Biochemist: The target is 6,7-dimethyl-8-ribityllumazine synthase from Leptospirillum: MKIEEIVPGAPPASGFRFMVAVARYNSLVTDRLLEGALGSFRSAGDEISEVSVVRVPGALELPFVVRKAVDAGSCDGVLALGCVIRGETGHYEAVVSGVTAGLGQINAAGLVPVVFGILTTETLLQALDRVGGKSGHKGVEGAETLLSMARLSRSLAGGGRP

The starting minibinder is: MILEVSKEDFEFLKRYFQSQVDNNDDPDGIESVELRDSDDGEYRDFRLYDKDGELVWTFRLRR

A model of the two together, with the target as the first chain:
Amino acid sequence: MKIEEIVPGAPPASGFRFMVAVARYNSLVTDRLLEGALGSFRSAGDEISEVSVVRVPGALELPFVVRKAVDAGSCDGVLALGCVIRGETGHYEAVVSGVTAGLGQINAAGLVPVVFGILTTETLLQALDRVGGKSGHKGVEGAETLLSMARLSRSLAGGGRP
Amino acid sequence: MILEVSKEDFEFLKRYFQSQVDNNDDPDGIESVELRDSDDGEYRDFRLYDKDGELVWTFRLRR
Repeated sequence: MKIEEIVPGAPPASGFRFMVAVARYNSLVTDRLLEGALGSFRSAGDEISEVSVVRVPGALELPFVVRKAVDAGSCDGVLALGCVIRGETGHYEAVVSGVTAGLGQINAAGLVPVVFGILTTETLLQALDRVGGKSGHKGVEGAETLLSMARLSRSLAGGGRP
Repeated sequence: MILEVSKEDFEFLKRYFQSQVDNNDDPDGIESVELRDSDDGEYRDFRLYDKDGELVWTFRLRR
């Protein structure tokens, strides 16, 4: 029996092109999610050649713009950022379920990675703890995950483009 | 925890947490708030304290 591990591949010579789709609702949190994600992408240097940012009103609008970008073939991956806080919306479960299902279906189609960088918390302070507080930074983590998945995607496609 | 925020976010946070403290109904256990200048005078600070009197958050606006 032969066991081989497939590891993340080299980036394309032209650099990755990513889209960040960010919801405006709860902008105190989502602006910080975006700031952390962009900081992480800048640290990757020329491995990433382009980051496009699109803003939408709320988390439920994220699957639409993500689907459009994926179907157009205009990016190598997408990071979706949002914040849904229980008690600030009368439809918390519906919003969380809808955005999760929508983004999950697009990611599962396997064209490019779609990373779920959406905070779903009981309170505002819990969300703030996840954007550089005691509980880490979801935006940074999402950006790192996207880069890792984009590189892995190239390995799975046979070593990627030069 | 210290977070520098915009003026708009600073005013929102003051209203939001002052309302929770006034209603004595804060799900995170925030019991009191305090507005003060930083020691170096560079910031206006909005501080949150829990029921044990511990400082848990500072939201900071550059003056």

Structural biologist: Every structure and binding outcome here is a computed prediction, not a measurement.

Biochemist: The binder's loop residue P27 rests against target T123. Should I worry that P27K might wreck binding?

Structural biologist: No, it is predicted to enhance it, so this variant becomes the reference. Lysine still touches T123. Binder F17 gains target L124, while binder W57 loses target D129. Removing proline may let the loop settle more comfortably.

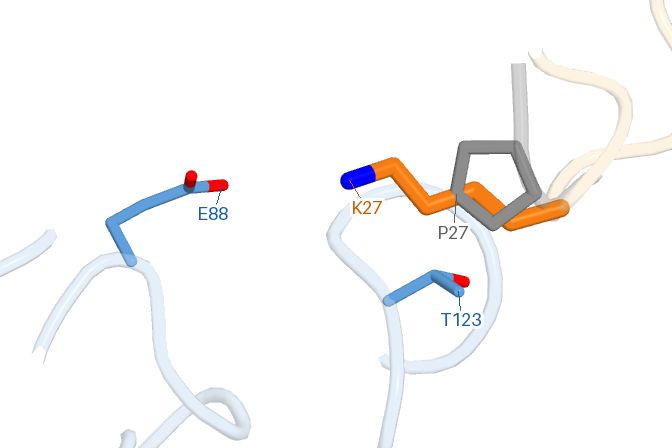
P27K beside target E88 and T123, with the old side chain gray, the new one orange and target residues blue. In every panel, a dashed line is a polar contact in that particular model; only those that persist from model to model count as bonds in the text.

Biochemist: Binder W57, on the fourth strand, lies against target L125 and L128. Is binding preserved, improved or reduced following W57F?

Structural biologist: Preserved, in the prediction, and the reference keeps tryptophan. Phenylalanine reaches both leucines, so one aromatic ring seems sufficient.

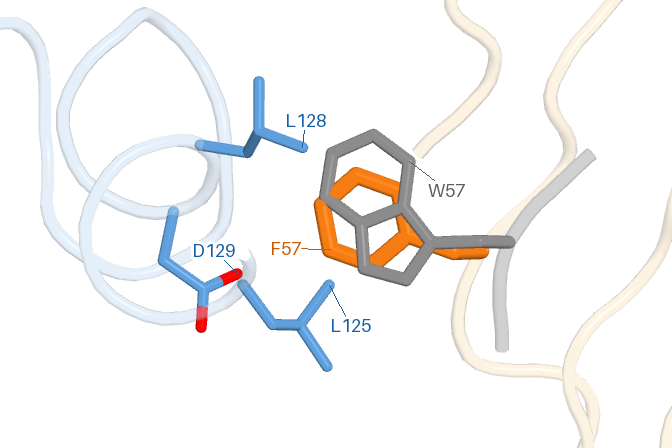
W57F with target L125, L128 and D129.

Biochemist: In the binder's loop, D28 hydrogen-bonds to target T123 and touches both it and L125. Judge D28E: does binding drop?

Structural biologist: No, predicted binding climbs sharply, making this the reference. Glutamate keeps those contacts, touches target L124 and hydrogen-bonds to the backbone of L124 and L125. Its extra methylene probably brings the carboxylate to the start of that helix, where exposed amides welcome negative charge. Binder K27 also gains a hydrogen bond to target R86's backbone, while binder F17 leaves L124.

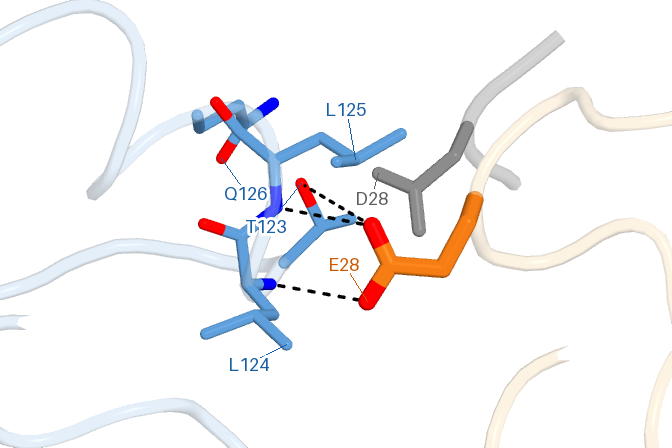
D28E with target T123, L124, L125 and Q126.

Biochemist: Y16, on the binder's first helix, leans on target L124. Y16E would impair recognition. True?

Structural biologist: True, recognition is predicted to suffer. Glutamate finds no lasting contact, and binder K27 loses target R86 and T123. A charged side chain is probably a poor substitute for a ring covering leucine.

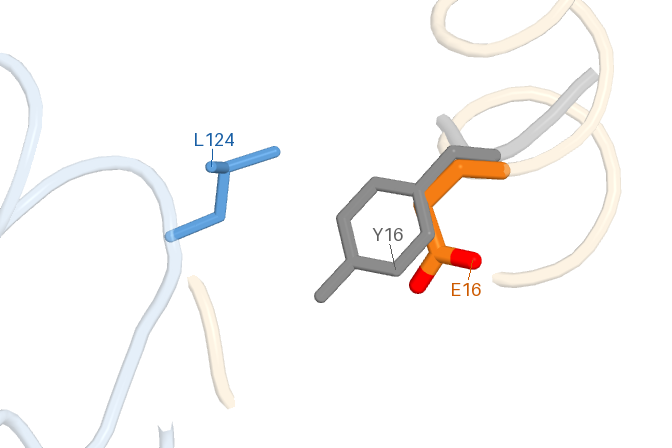
Y16E beside target L124.

Biochemist: On the same helix, D9 touches target L28 and forms a salt bridge with target R32. How does D9P look?

Structural biologist: Poor; modelled binding deteriorates. Proline only grazes L28 and loses the salt bridge, although binder F17 regains target L124. The missing charge may be responsible, and proline could also disturb the helix.

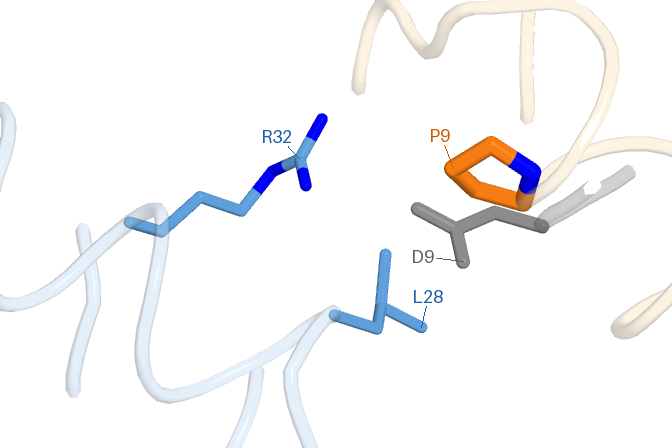
D9P with target L28 and R32.

Biochemist: Binder E28 hydrogen-bonds to target T123 and the backbone of L124 and L125. Should I worry about E28T?

Structural biologist: Yes, binding is predicted to worsen greatly. The binder can't be placed reliably, so I can only infer that short, neutral threonine fails to replace glutamate's bonds.

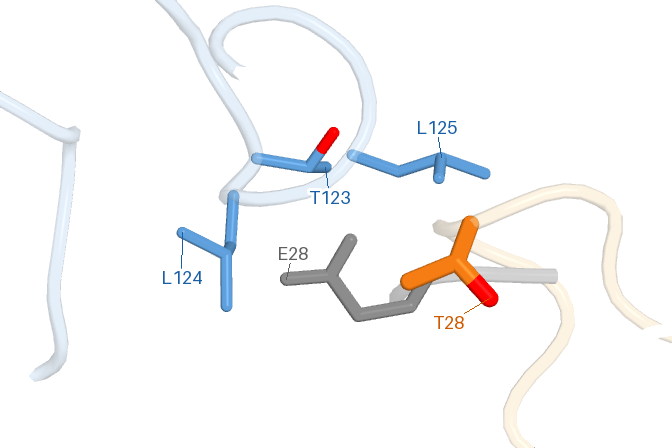
E28T with target T123, L124 and L125.

Biochemist: V5, in a binder loop, just brushes target L28 and R32. Does V5D preserve, improve or reduce binding?

Structural biologist: It greatly reduces predicted binding and leaves no trustworthy arrangement of the complex. Valine's faint contacts don't explain so large a loss, though a charge here might disrupt the binder's own packing.

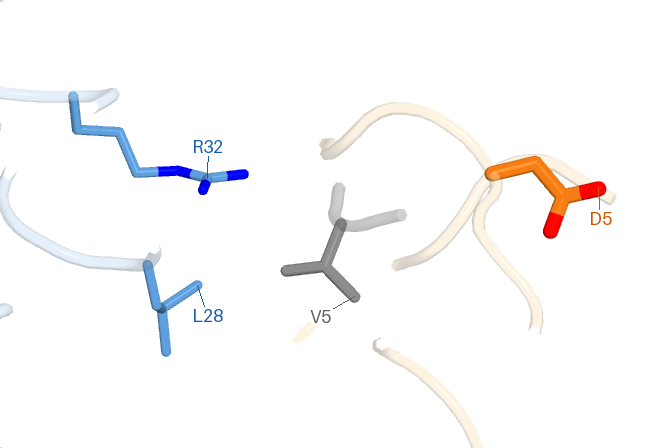
V5D, overlaid on the reference's pose, with target L28 and R32.

Biochemist: Binder E4 makes a backbone hydrogen bond with target R32. Binder F12 grazes target L124, Y16 rests on it, and E28 bonds to the target's T123 to L125 stretch. Judge E4K, F12M, Y16F and E28K together: does binding drop?

Structural biologist: Yes, it drops steeply in the prediction, with no dependable placement. Reversing the charge at binder position 28 is a plausible cause, but the four changes can't be separated.

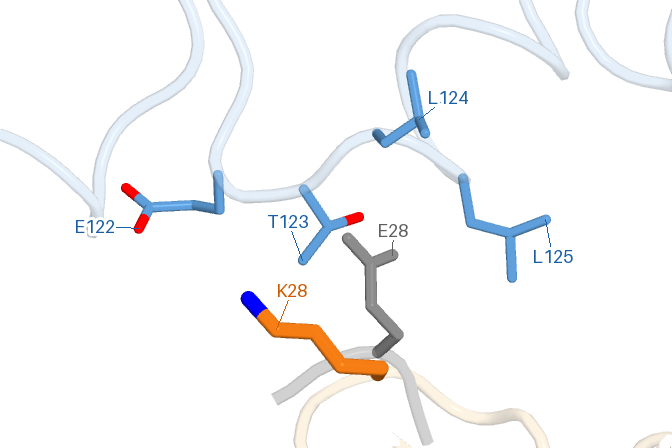
E28K with target E122, T123, L124 and L125.

Biochemist: L48, on the binder's third strand, meets target L125. Is it true that L48P would impair recognition?

Structural biologist: True, computed recognition weakens. Proline loses that contact, though binder V56 now meets L125 and binder W57 reaches target G133. Besides removing hydrophobic surface, proline probably distorts the strand.

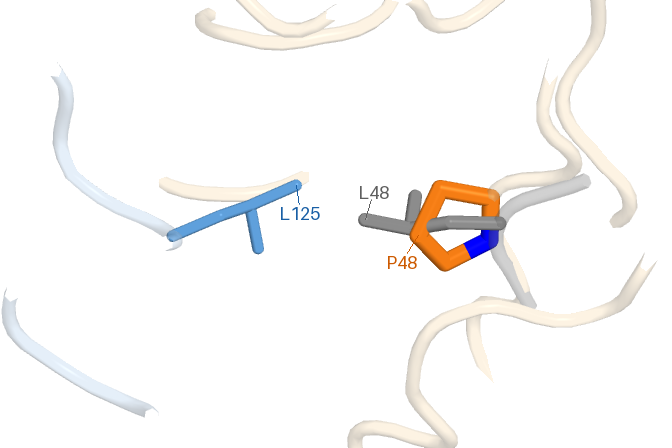
L48P beside target L125.

Biochemist: Binder D9 contacts target L28 and R32, and binder loop residue I30 touches target L125. Q20 in the binder's first helix and D45 in its third strand have no stable target partners. How do D9E, Q20K, I30V and D45E look together?

Structural biologist: Promising: predicted binding improves, and all four enter the reference. E9 keeps the L28 contact and R32 salt bridge, despite nearing the like charge of target D31. V30 only skims L125, while K20 and E45 remain unengaged. Binder F17 regains target L124, and binder L3 loses R32. These contacts offer no clear explanation, and no single change can take the credit.

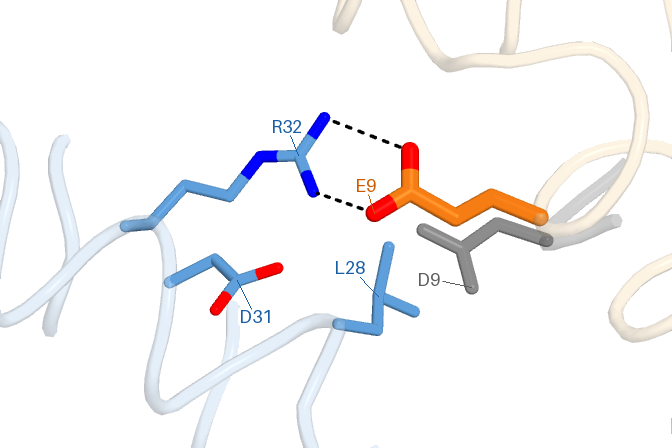
D9E with target L28, D31 and R32.

Biochemist: Binder W57 now covers target L125, L128 and D129. I'm worried W57L might hurt binding. Should I be?

Structural biologist: Yes, binding is expected to worsen. Leucine hardly reaches the two target leucines, and binder K27 loses target T123. Being hydrophobic seems insufficient here without the breadth of a ring.

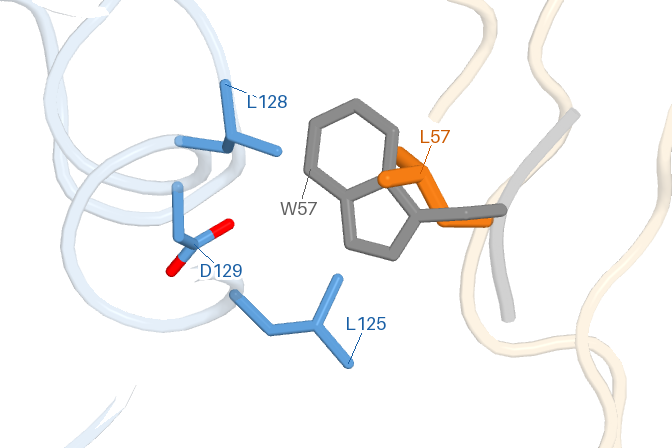
W57L with target L125, L128 and D129.

Biochemist: Starting from that same tryptophan and its contacts, is binding preserved, improved or reduced following W57Y?

Structural biologist: Preserved, as modelled, so the reference stands. Tyrosine touches both leucines and hydrogen-bonds to target D129 and the backbone of L125 and D129. Binder L3 also regains target R32. The ring probably does the work, while the new bonds may merely replace bonds to water.

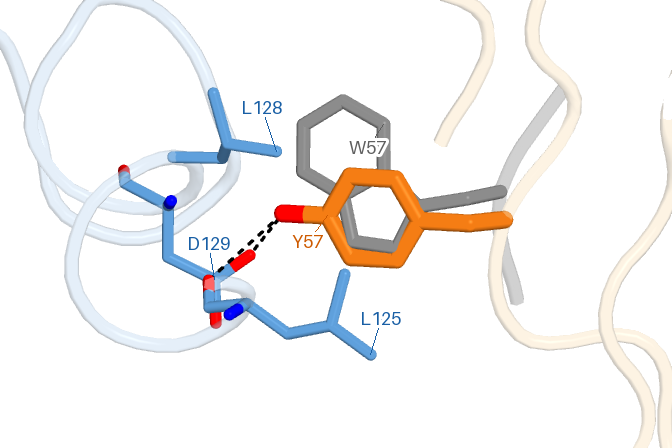
W57Y with target L125, L128 and D129.

Biochemist: Binder E9 pairs with target R32, K27 bonds to target R86, E28 holds target T123 to L125, and W57 covers target L125, L128 and D129. Judge E9D, K27P, E28D and W57F together: does binding drop?

Structural biologist: Yes, predicted binding falls a long way. The R32 salt bridge, the D129 contact and the backbone bonds to R86, L124 and L125 disappear, although binder M1 gains target L128 and binder L3 gains R32. Undoing both earlier loop improvements probably matters, but this variant doesn't isolate them.

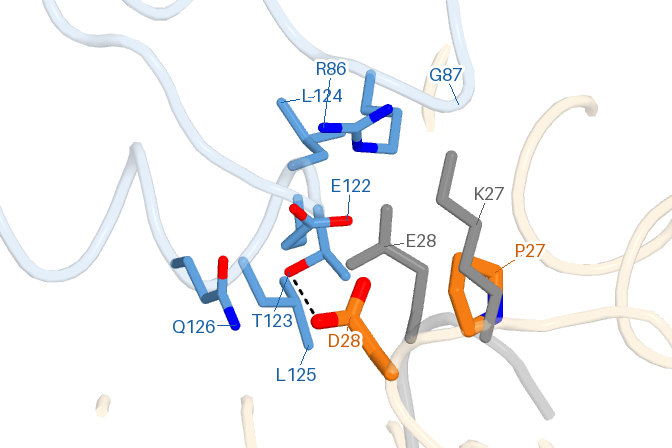
E28D and K27P with target R86, G87 and E122 through Q126.

Biochemist: M1, on the binder's first strand, sits against target G133. M1S would impair recognition. True?

Structural biologist: Not true; predicted recognition stays steady, and the reference keeps methionine. Serine lightly brushes target D129, G133 and K134, suggesting that this terminal side chain contributes little.

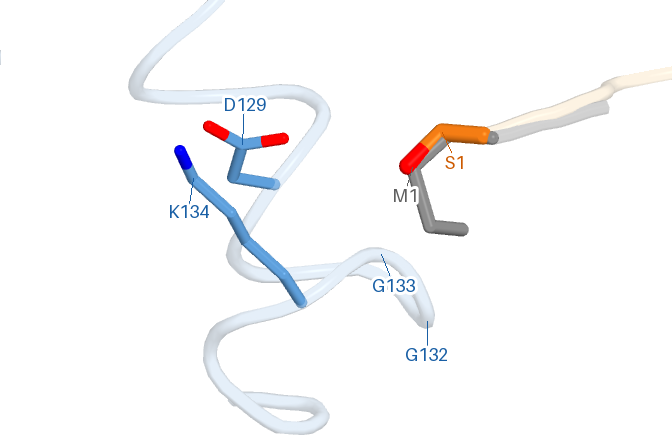
M1S with target D129, G132, G133 and K134.

Biochemist: Binder E9 touches target L28 and pairs with R32, close to the target's acidic D31. How does E9Q look?

Structural biologist: Poor; computed binding declines. Glutamine keeps L28 and hydrogen-bonds to R32, which binder L3 also touches again. Losing the salt bridge apparently costs more than easing any repulsion from D31 returns.

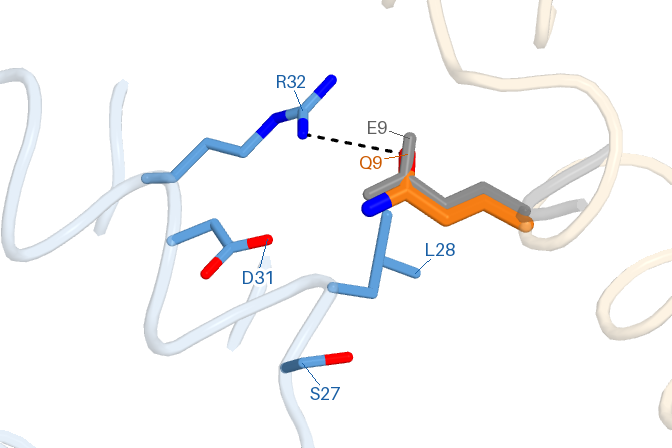
E9Q with target S27, L28, D31 and R32.

Biochemist: Given binder E28's bonds to target T123 and the L124 and L125 backbone, should E28Q worry me?

Structural biologist: Yes, binding is predicted to be far weaker. Glutamine keeps the backbone bonds but loses the one to T123. Binder K27 loses its bond to target R86, while binder Y16 touches and hydrogen-bonds to target E88. Since the side chain's length is nearly unchanged, negative charge looks important.

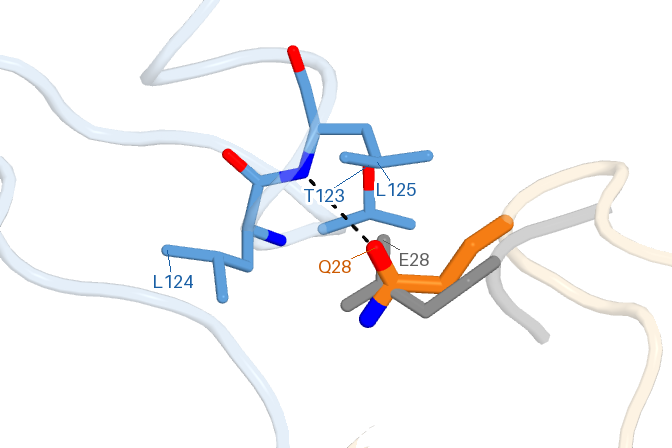
E28Q with target T123, L124 and L125.

Biochemist: And from that same glutamate and its bonds, does E28D alone preserve, improve or reduce binding?

Structural biologist: It reduces predicted binding. Aspartate retains the hydrogen bonds here but no longer nestles against target L124, and binder K27 picks up target E122. Keeping the charge probably softens the loss, while glutamate's length gives the better fit.

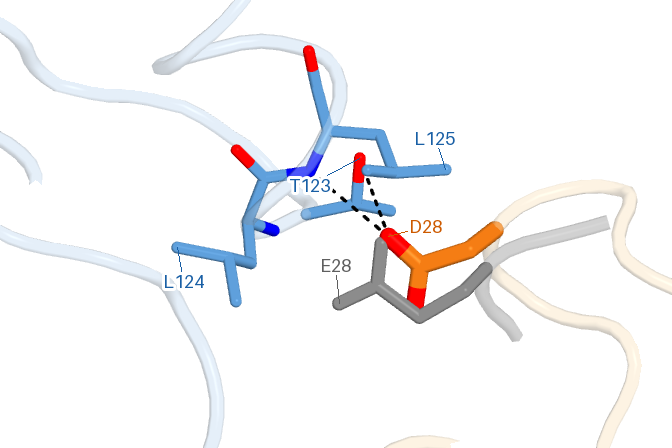
E28D with target T123, L124 and L125.

Biochemist: Which design comes out best overall?

Structural biologist: The reference carrying D9E, Q20K, P27K, D28E, I30V and D45E. It is predicted to bind far better than the start, with a confidently modelled interface: MILEVSKEEFEFLKRYFQSKVDNNDDKEGVESVELRDSDDGEYREFRLYDKDGELVWTFRLRR

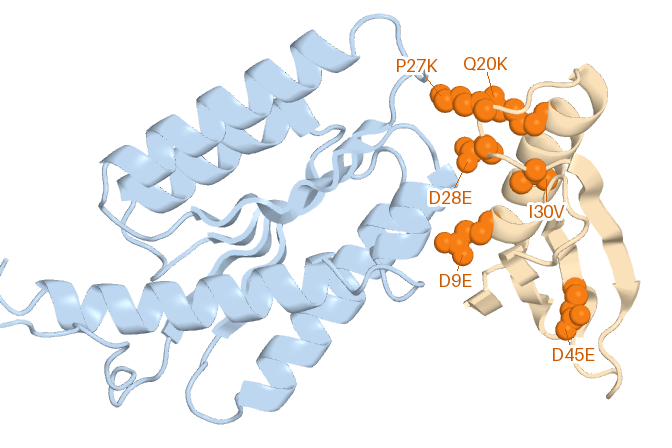
The whole final complex, with the target pale blue, the binder pale orange and side chains that differ from the start as orange spheres.

Biochemist: So what does this target want from a binder?

Structural biologist: Above all, the predictions favor glutamate at binder position 28, with the charge and reach to engage target T123, L124 and L125. Beside it, lysine is preferred to proline at 27. They also favor an acid at binder position 9 opposite target R32, and an aromatic ring at 57 over target L125 and L128.

Binder L13, Y16, F17, L48 and F59 complete the hydrophobic cover over the target's leucines, although L13, F17 and F59 are never varied. The predictions argue against shortening or neutralizing binder E28, neutralizing position 9, placing acids at 5 or 16, using leucine at 57, or putting proline at 9 or 48.